Designing a small binder for a Rhodobium HxlR-type protein

A proline, the second of an adjacent pair in one loop, is the landmark of this site, and the binder's first helix starts out lying against it. The target is an HTH hxlR-type domain-containing protein from Rhodobium, possibly shown as a single domain, and the binder is a helical miniprotein of 81 residues. Every structure here is computed, as is every verdict on whether binding rises, falls or holds; nothing is measured.

Target sequence: MHCNCPVTTTLEILGGRWKPIILYCLQDGPVRFNALKRMIPGITQRMLTLSLRELETDGLILRHVREVVPPHVDYAMSPLGDSLRPVLHAMNEWGAYYRTQTTPQKARSDAA

Starting binder: GLEDFDFSPLEDYAKILLKRIEENGGSEETRKKLAAALKQVIEWLNNEDDDDDDDDDDDAAALAIYRMFHDIYDELYKARQ

Each design alters the incumbent, the best binder so far. All substitutions are in the binder.

1. What comes of changing Pro9 to Ala in the first helix? The design is superior by the score and becomes the incumbent. Pro9 rests on target Phe33 and Val73, whereas Ala9 meets target Pro71. Binder Ser8 leaves Pro71, but binder Asp6 gains contact with target Arg32 and Phe33 and a hydrogen bond to the Asn34 backbone. Replacing the rigid proline ring may let this stretch settle more comfortably.

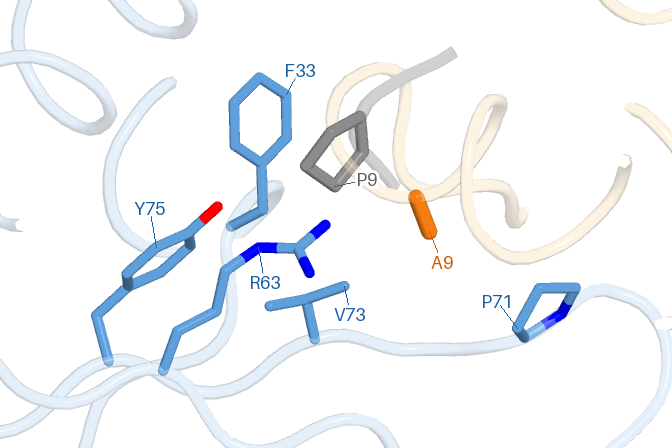
Pro9 to Ala near target Phe33, Pro71 and Val73, with the old side chain gray, the new one orange and target residues blue. These views use one predicted model apiece and draw its polar contacts as dashes; the text goes by what most predictions agree on, which may be fewer bonds.

2. How does Asp12 to Glu, in the same helix, fare? It is inferior by the score, so Asp12 stays. Both acids form a salt bridge with target Arg63 and touch Val65, and glutamate also reaches Pro71. However, binder Glu11 loses its salt bridge to target Arg53, and binder Tyr13 leaves target Val69. The longer side chain may keep its own partner at the price of shifting the helix.

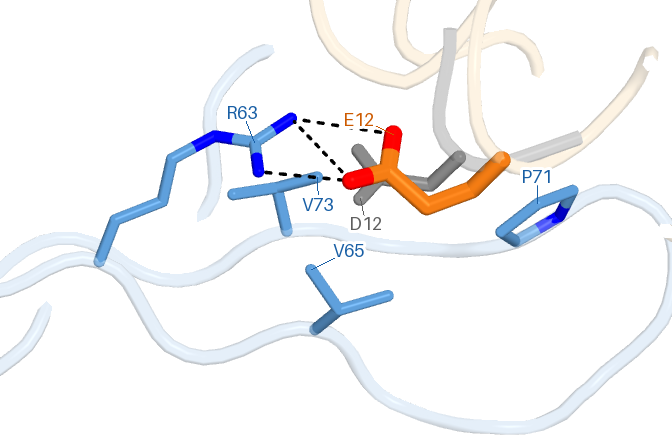
Asp12 to Glu beside target Arg63, Val65 and Pro71.

3. What if Phe7 to Ser, Asp12 to Glu and Asn47 to Tyr come together? The score finds the combination far inferior, and it is dropped. In the first helix, Ser7 trades phenylalanine's packing against target Phe33 and Gln45 for a hydrogen bond to Gln45. Glu12 behaves as before, and loop residue 47 keeps its backbone hydrogen bond to target Arg46. Binder Asp6 loses its salt bridge to target Arg32. The missing aromatic ring plausibly deepens the loss seen with Glu12 alone, but its share is not isolated.

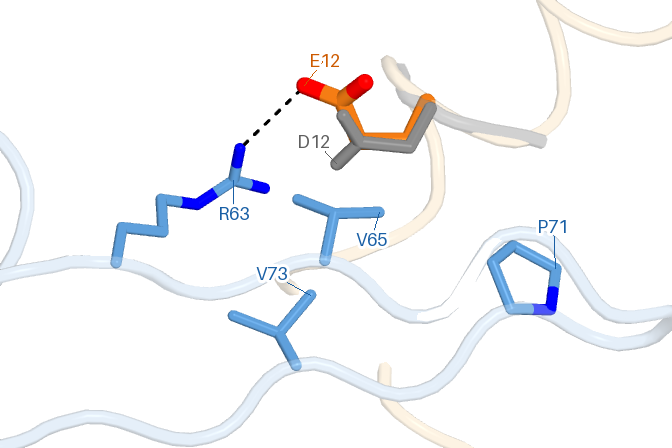
Asp12 to Glu, one of this design's substitutions, with target Arg63, Val65 and Pro71.

4. Does Asp55 to Glu in the third helix matter? The score is about level, and the incumbent stands. A salt bridge with target Lys37 gives way to a hydrogen bond with the backbone of target Gly42. Either the two are of similar worth or neither contributes much.

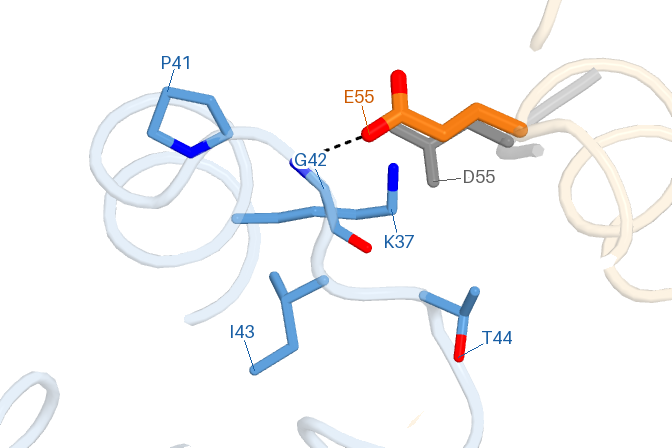
Asp55 to Glu near target Lys37 and Gly42.

5. What about Asp58 to His, one turn along? This design is inferior by the score and is set aside. Asp58 lies against target Thr44 and Gln45 and hydrogen-bonds to the Gln45 backbone, while histidine only grazes Arg46. Binder Asp59 also loses its hydrogen bond to Gln45. A small carboxylate suits the exposed backbone amides at the start of a helix, which may be why histidine is a poor replacement.

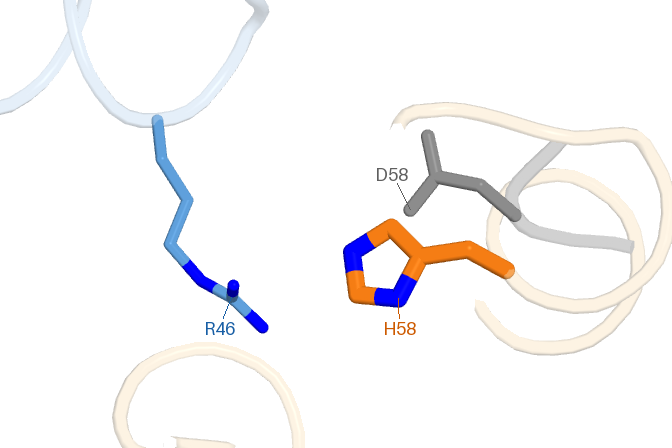
Asp58 to His near target Arg46, with the old binder laid onto the new pose.

6. What follows from Phe7 to Tyr? By the score it is superior, giving a new incumbent. Tyrosine stays against target Gln45 but leaves Phe33 in this model. Binder Phe5 now meets target Pro71, Ser8 meets target Thr49, and Asp58 bonds to the target's Arg46 backbone, although binder Asp59 loses its salt bridge to target Lys37. The added hydroxyl shows no hydrogen bond of its own, so the benefit may come from how the neighbors settle.

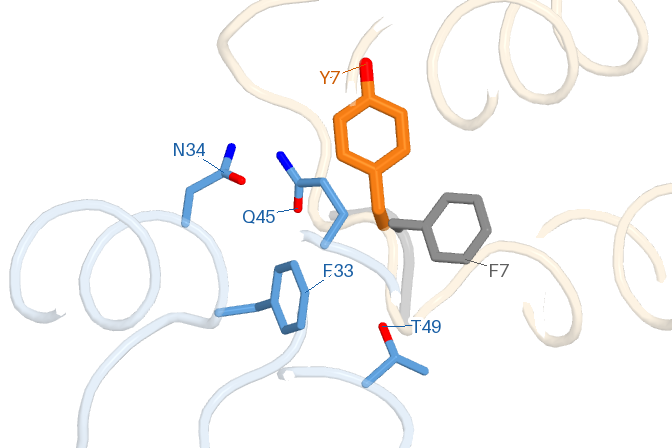
Phe7 to Tyr among target Phe33, Asn34, Gln45 and Thr49.

7. How does the second helix take Leu45 to Thr? The result is far inferior by the score, and leucine is retained. Leu45 covers target Thr49 and Leu50 and makes a backbone hydrogen bond to Arg46; threonine keeps only the Leu50 contact. Being shorter, more polar and branched near the backbone, it probably both underfills the patch and disturbs the local helix.

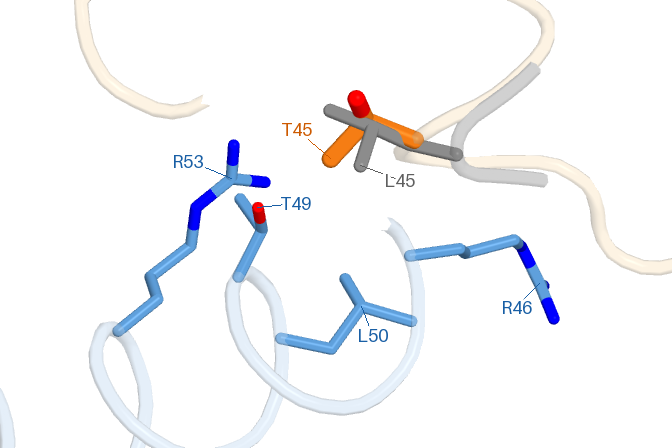
Leu45 to Thr facing target Arg46, Thr49 and Leu50.

8. What happens with Asp6 to Phe, in the loop before the first helix? The score rates it far inferior, and it goes no further. Asp6 forms a salt bridge with target Arg32, touches Phe33 and His72, and hydrogen-bonds to the backbone at Asn34 and Val73. With phenylalanine, no reliable bound arrangement emerges, so its contacts cannot be read. A bulky nonpolar ring presumably cannot stand in for that polar network.

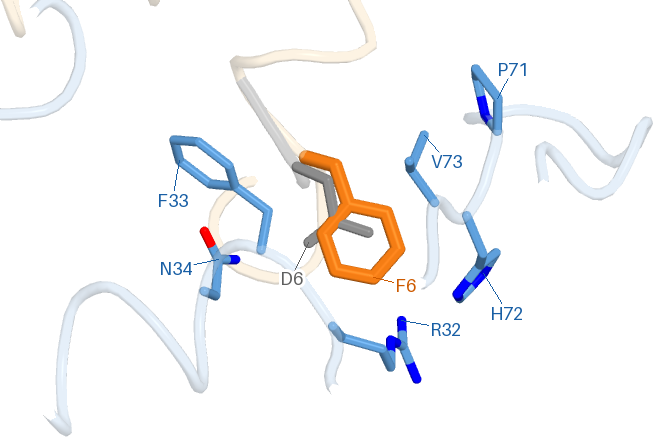
Asp6 to Phe with target Arg32, Phe33, Asn34 and Val73.

9. Where do Val41 to Tyr, Asp55 to Glu and Met68 to Gln lead? Together they are superior by the score, and all three enter the incumbent. In the second helix, Val41 has no lasting target contact, but tyrosine reaches far enough to hydrogen-bond with target Arg53. Position 55 exchanges its salt bridge to target Lys37 for contact with Gly42, and position 68, in the third helix, stays clear of the target. Since Glu55 alone changed little earlier, Tyr41 is a plausible contributor, though no design isolates it.

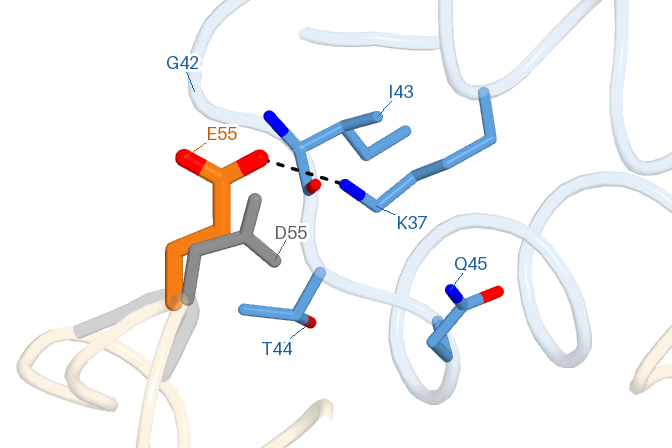
Asp55 to Glu, one of this design's substitutions, near target Lys37 and Gly42.

10. What is the effect of Ala62 to Ile in the third helix? It proves far inferior by the score, so alanine remains. Both side chains touch target Gln45, but with isoleucine, binder Asp4, Tyr7 and Ala9 lose the contacts they have by now with target Asn34, Phe33 and Val73, respectively. Extra bulk at a tight spot may lever the binder's first segment away.

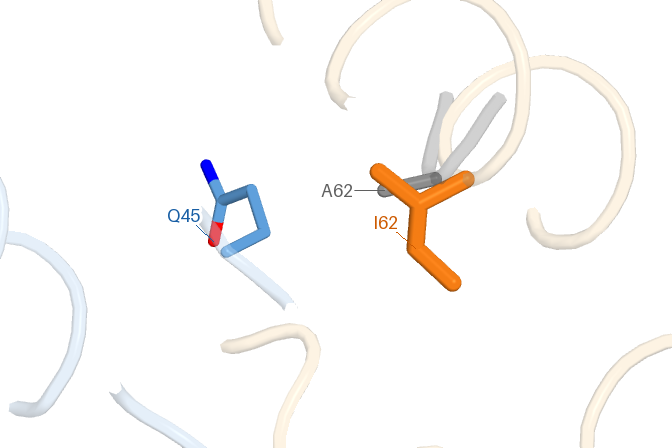
Ala62 to Ile against target Gln45.

11. What do Asp4 to Asn, Ser8 to Gly and Asn47 to Gly do jointly? The score is essentially unchanged, and none is adopted. In the opening loop, Asn4 keeps a backbone hydrogen bond to target Asn34 and adds another to Arg32. In the first helix, Gly8 keeps its backbone bond to target Arg63 but gives up serine's contacts with Phe33, Thr49 and Tyr75. Gly47 only brushes target Arg46, losing asparagine's backbone bond. Gains and losses may cancel, or each may be small.

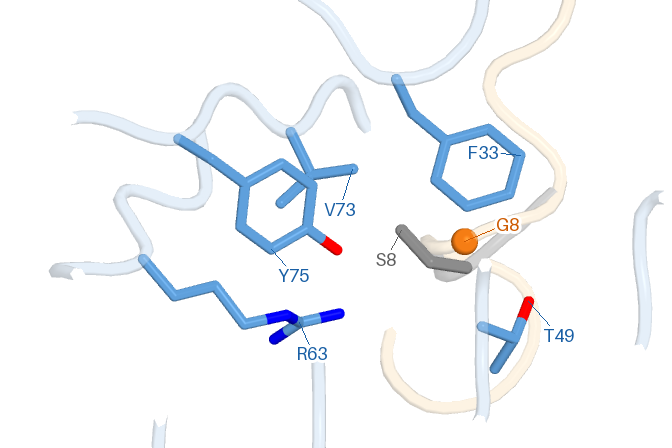
Ser8 to Gly, one of this design's substitutions, with target Phe33, Thr49, Arg63 and Tyr75.

12. And Ser8 to Gly by itself? It roughly ties the incumbent by the score, and serine stays. The backbone bond to target Arg63 survives, while the hydrogen bond to Tyr75 and the packing with Phe33 and Thr49 disappear. A well-connected side chain can evidently add little to predicted binding.

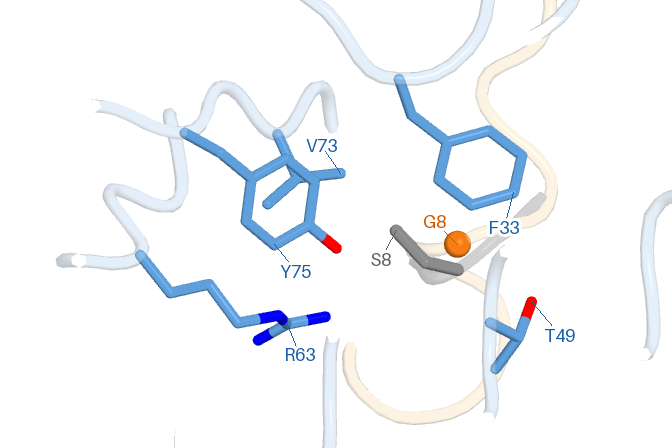
Ser8 to Gly near target Phe33, Thr49, Arg63 and Tyr75.

13. How does Phe5 to Tyr in the opening loop turn out? This design is far inferior by the score and is discarded. Phe5 lies across target Pro70 and Pro71, but tyrosine touches only Pro70, and binder Tyr41 loses its bond to target Arg53. The hydroxyl may displace the ring from this nonpolar surface. The same substitution helps at position 7, so its value depends on the surroundings.

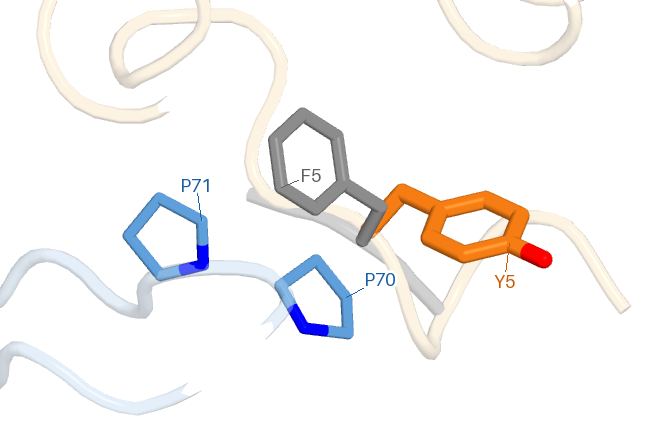
Phe5 to Tyr beside target Pro70 and Pro71.

14. What of Asp49 to Glu, in the loop after the second helix? The score barely moves, leaving the incumbent in place. Neither acid makes a persistent contact with the target, and the charge is preserved, which fits the lack of effect.

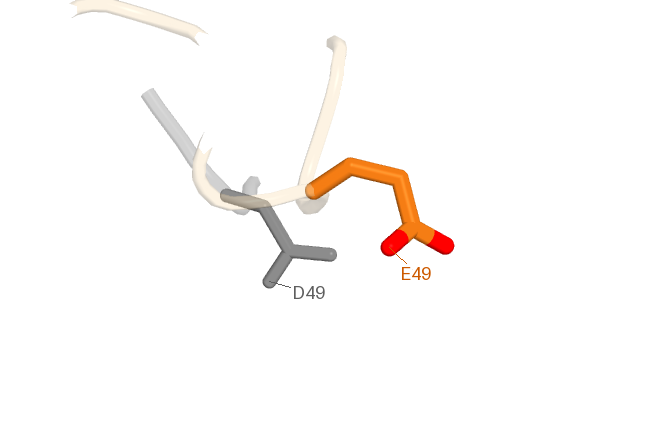
Asp49 to Glu, with no target residue close enough to draw.

15. What does Asp52 to Ala do in that loop? The design is comparable by the score and is not kept. Neither residue steadily engages the target, so this charge seems dispensable. Binder Phe5 also slips off target Pro71, which suggests that this lost contact alone does not explain the fall in design 13.

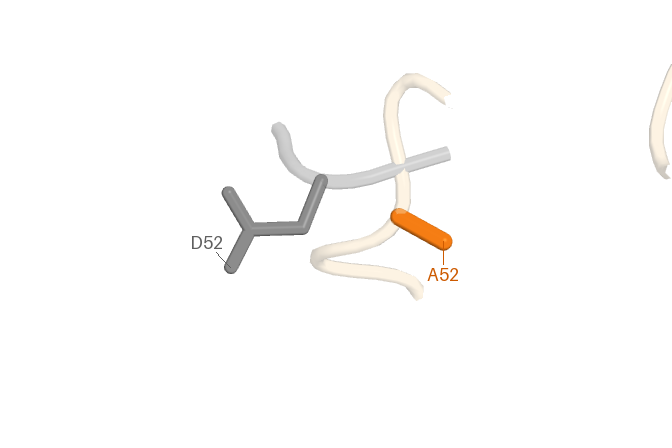
Asp52 to Ala, with no target residue near enough to show.

16. How do Ser8 to Gly, Asp56 to Ala and Ala64 to Ser combine? They are on a par with the incumbent by the score and are not carried forward. Gly8 again retains only its backbone bond to target Arg63. Positions 56 and 64, in the third helix, have no stable target contact before or after, consistent with their tolerance.

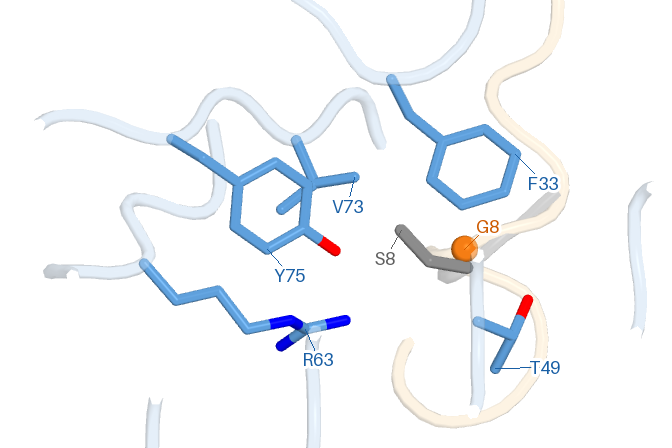
Ser8 to Gly, one of this design's substitutions, among target Phe33, Thr49, Arg63 and Tyr75.

Design 9 is the best overall, far superior to the start by the score and with a confidently predicted interface. It carries Phe7 to Tyr, Pro9 to Ala, Val41 to Tyr, Asp55 to Glu and Met68 to Gln.

Final binder: GLEDFDYSALEDYAKILLKRIEENGGSEETRKKLAAALKQYIEWLNNEDDDDDDEDDDDAAALAIYRQFHDIYDELYKARQ

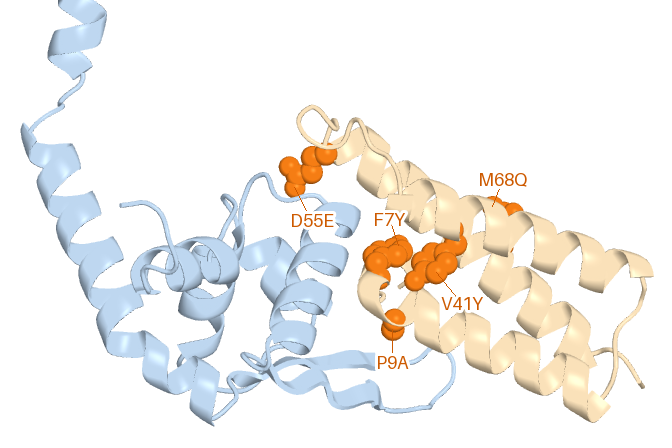
The final complex, with the target pale blue, the binder pale orange and the side chains that differ from the start as orange spheres.

For this target, the predictions favor short acids at binder positions 6, 12 and 58, facing target Arg32, Arg63 and the Gln45–Arg46 backbone, respectively. They favor phenylalanine at 5 against the target's proline pair, tyrosine at 7 against Gln45, and leucine at 45 against Leu50. Binder positions 9 and 62 do best with alanine among the residues tried, and tyrosine at 41, reaching target Arg53, is promising but untested alone. Binder positions 8, 49, 52, 55, 56 and 64 tolerate the modest changes tried. The predictions argue against a hydroxyl on the ring at 5, rings at 6 or 58, a longer acid at 12, a short polar residue at 45 and added bulk at 62.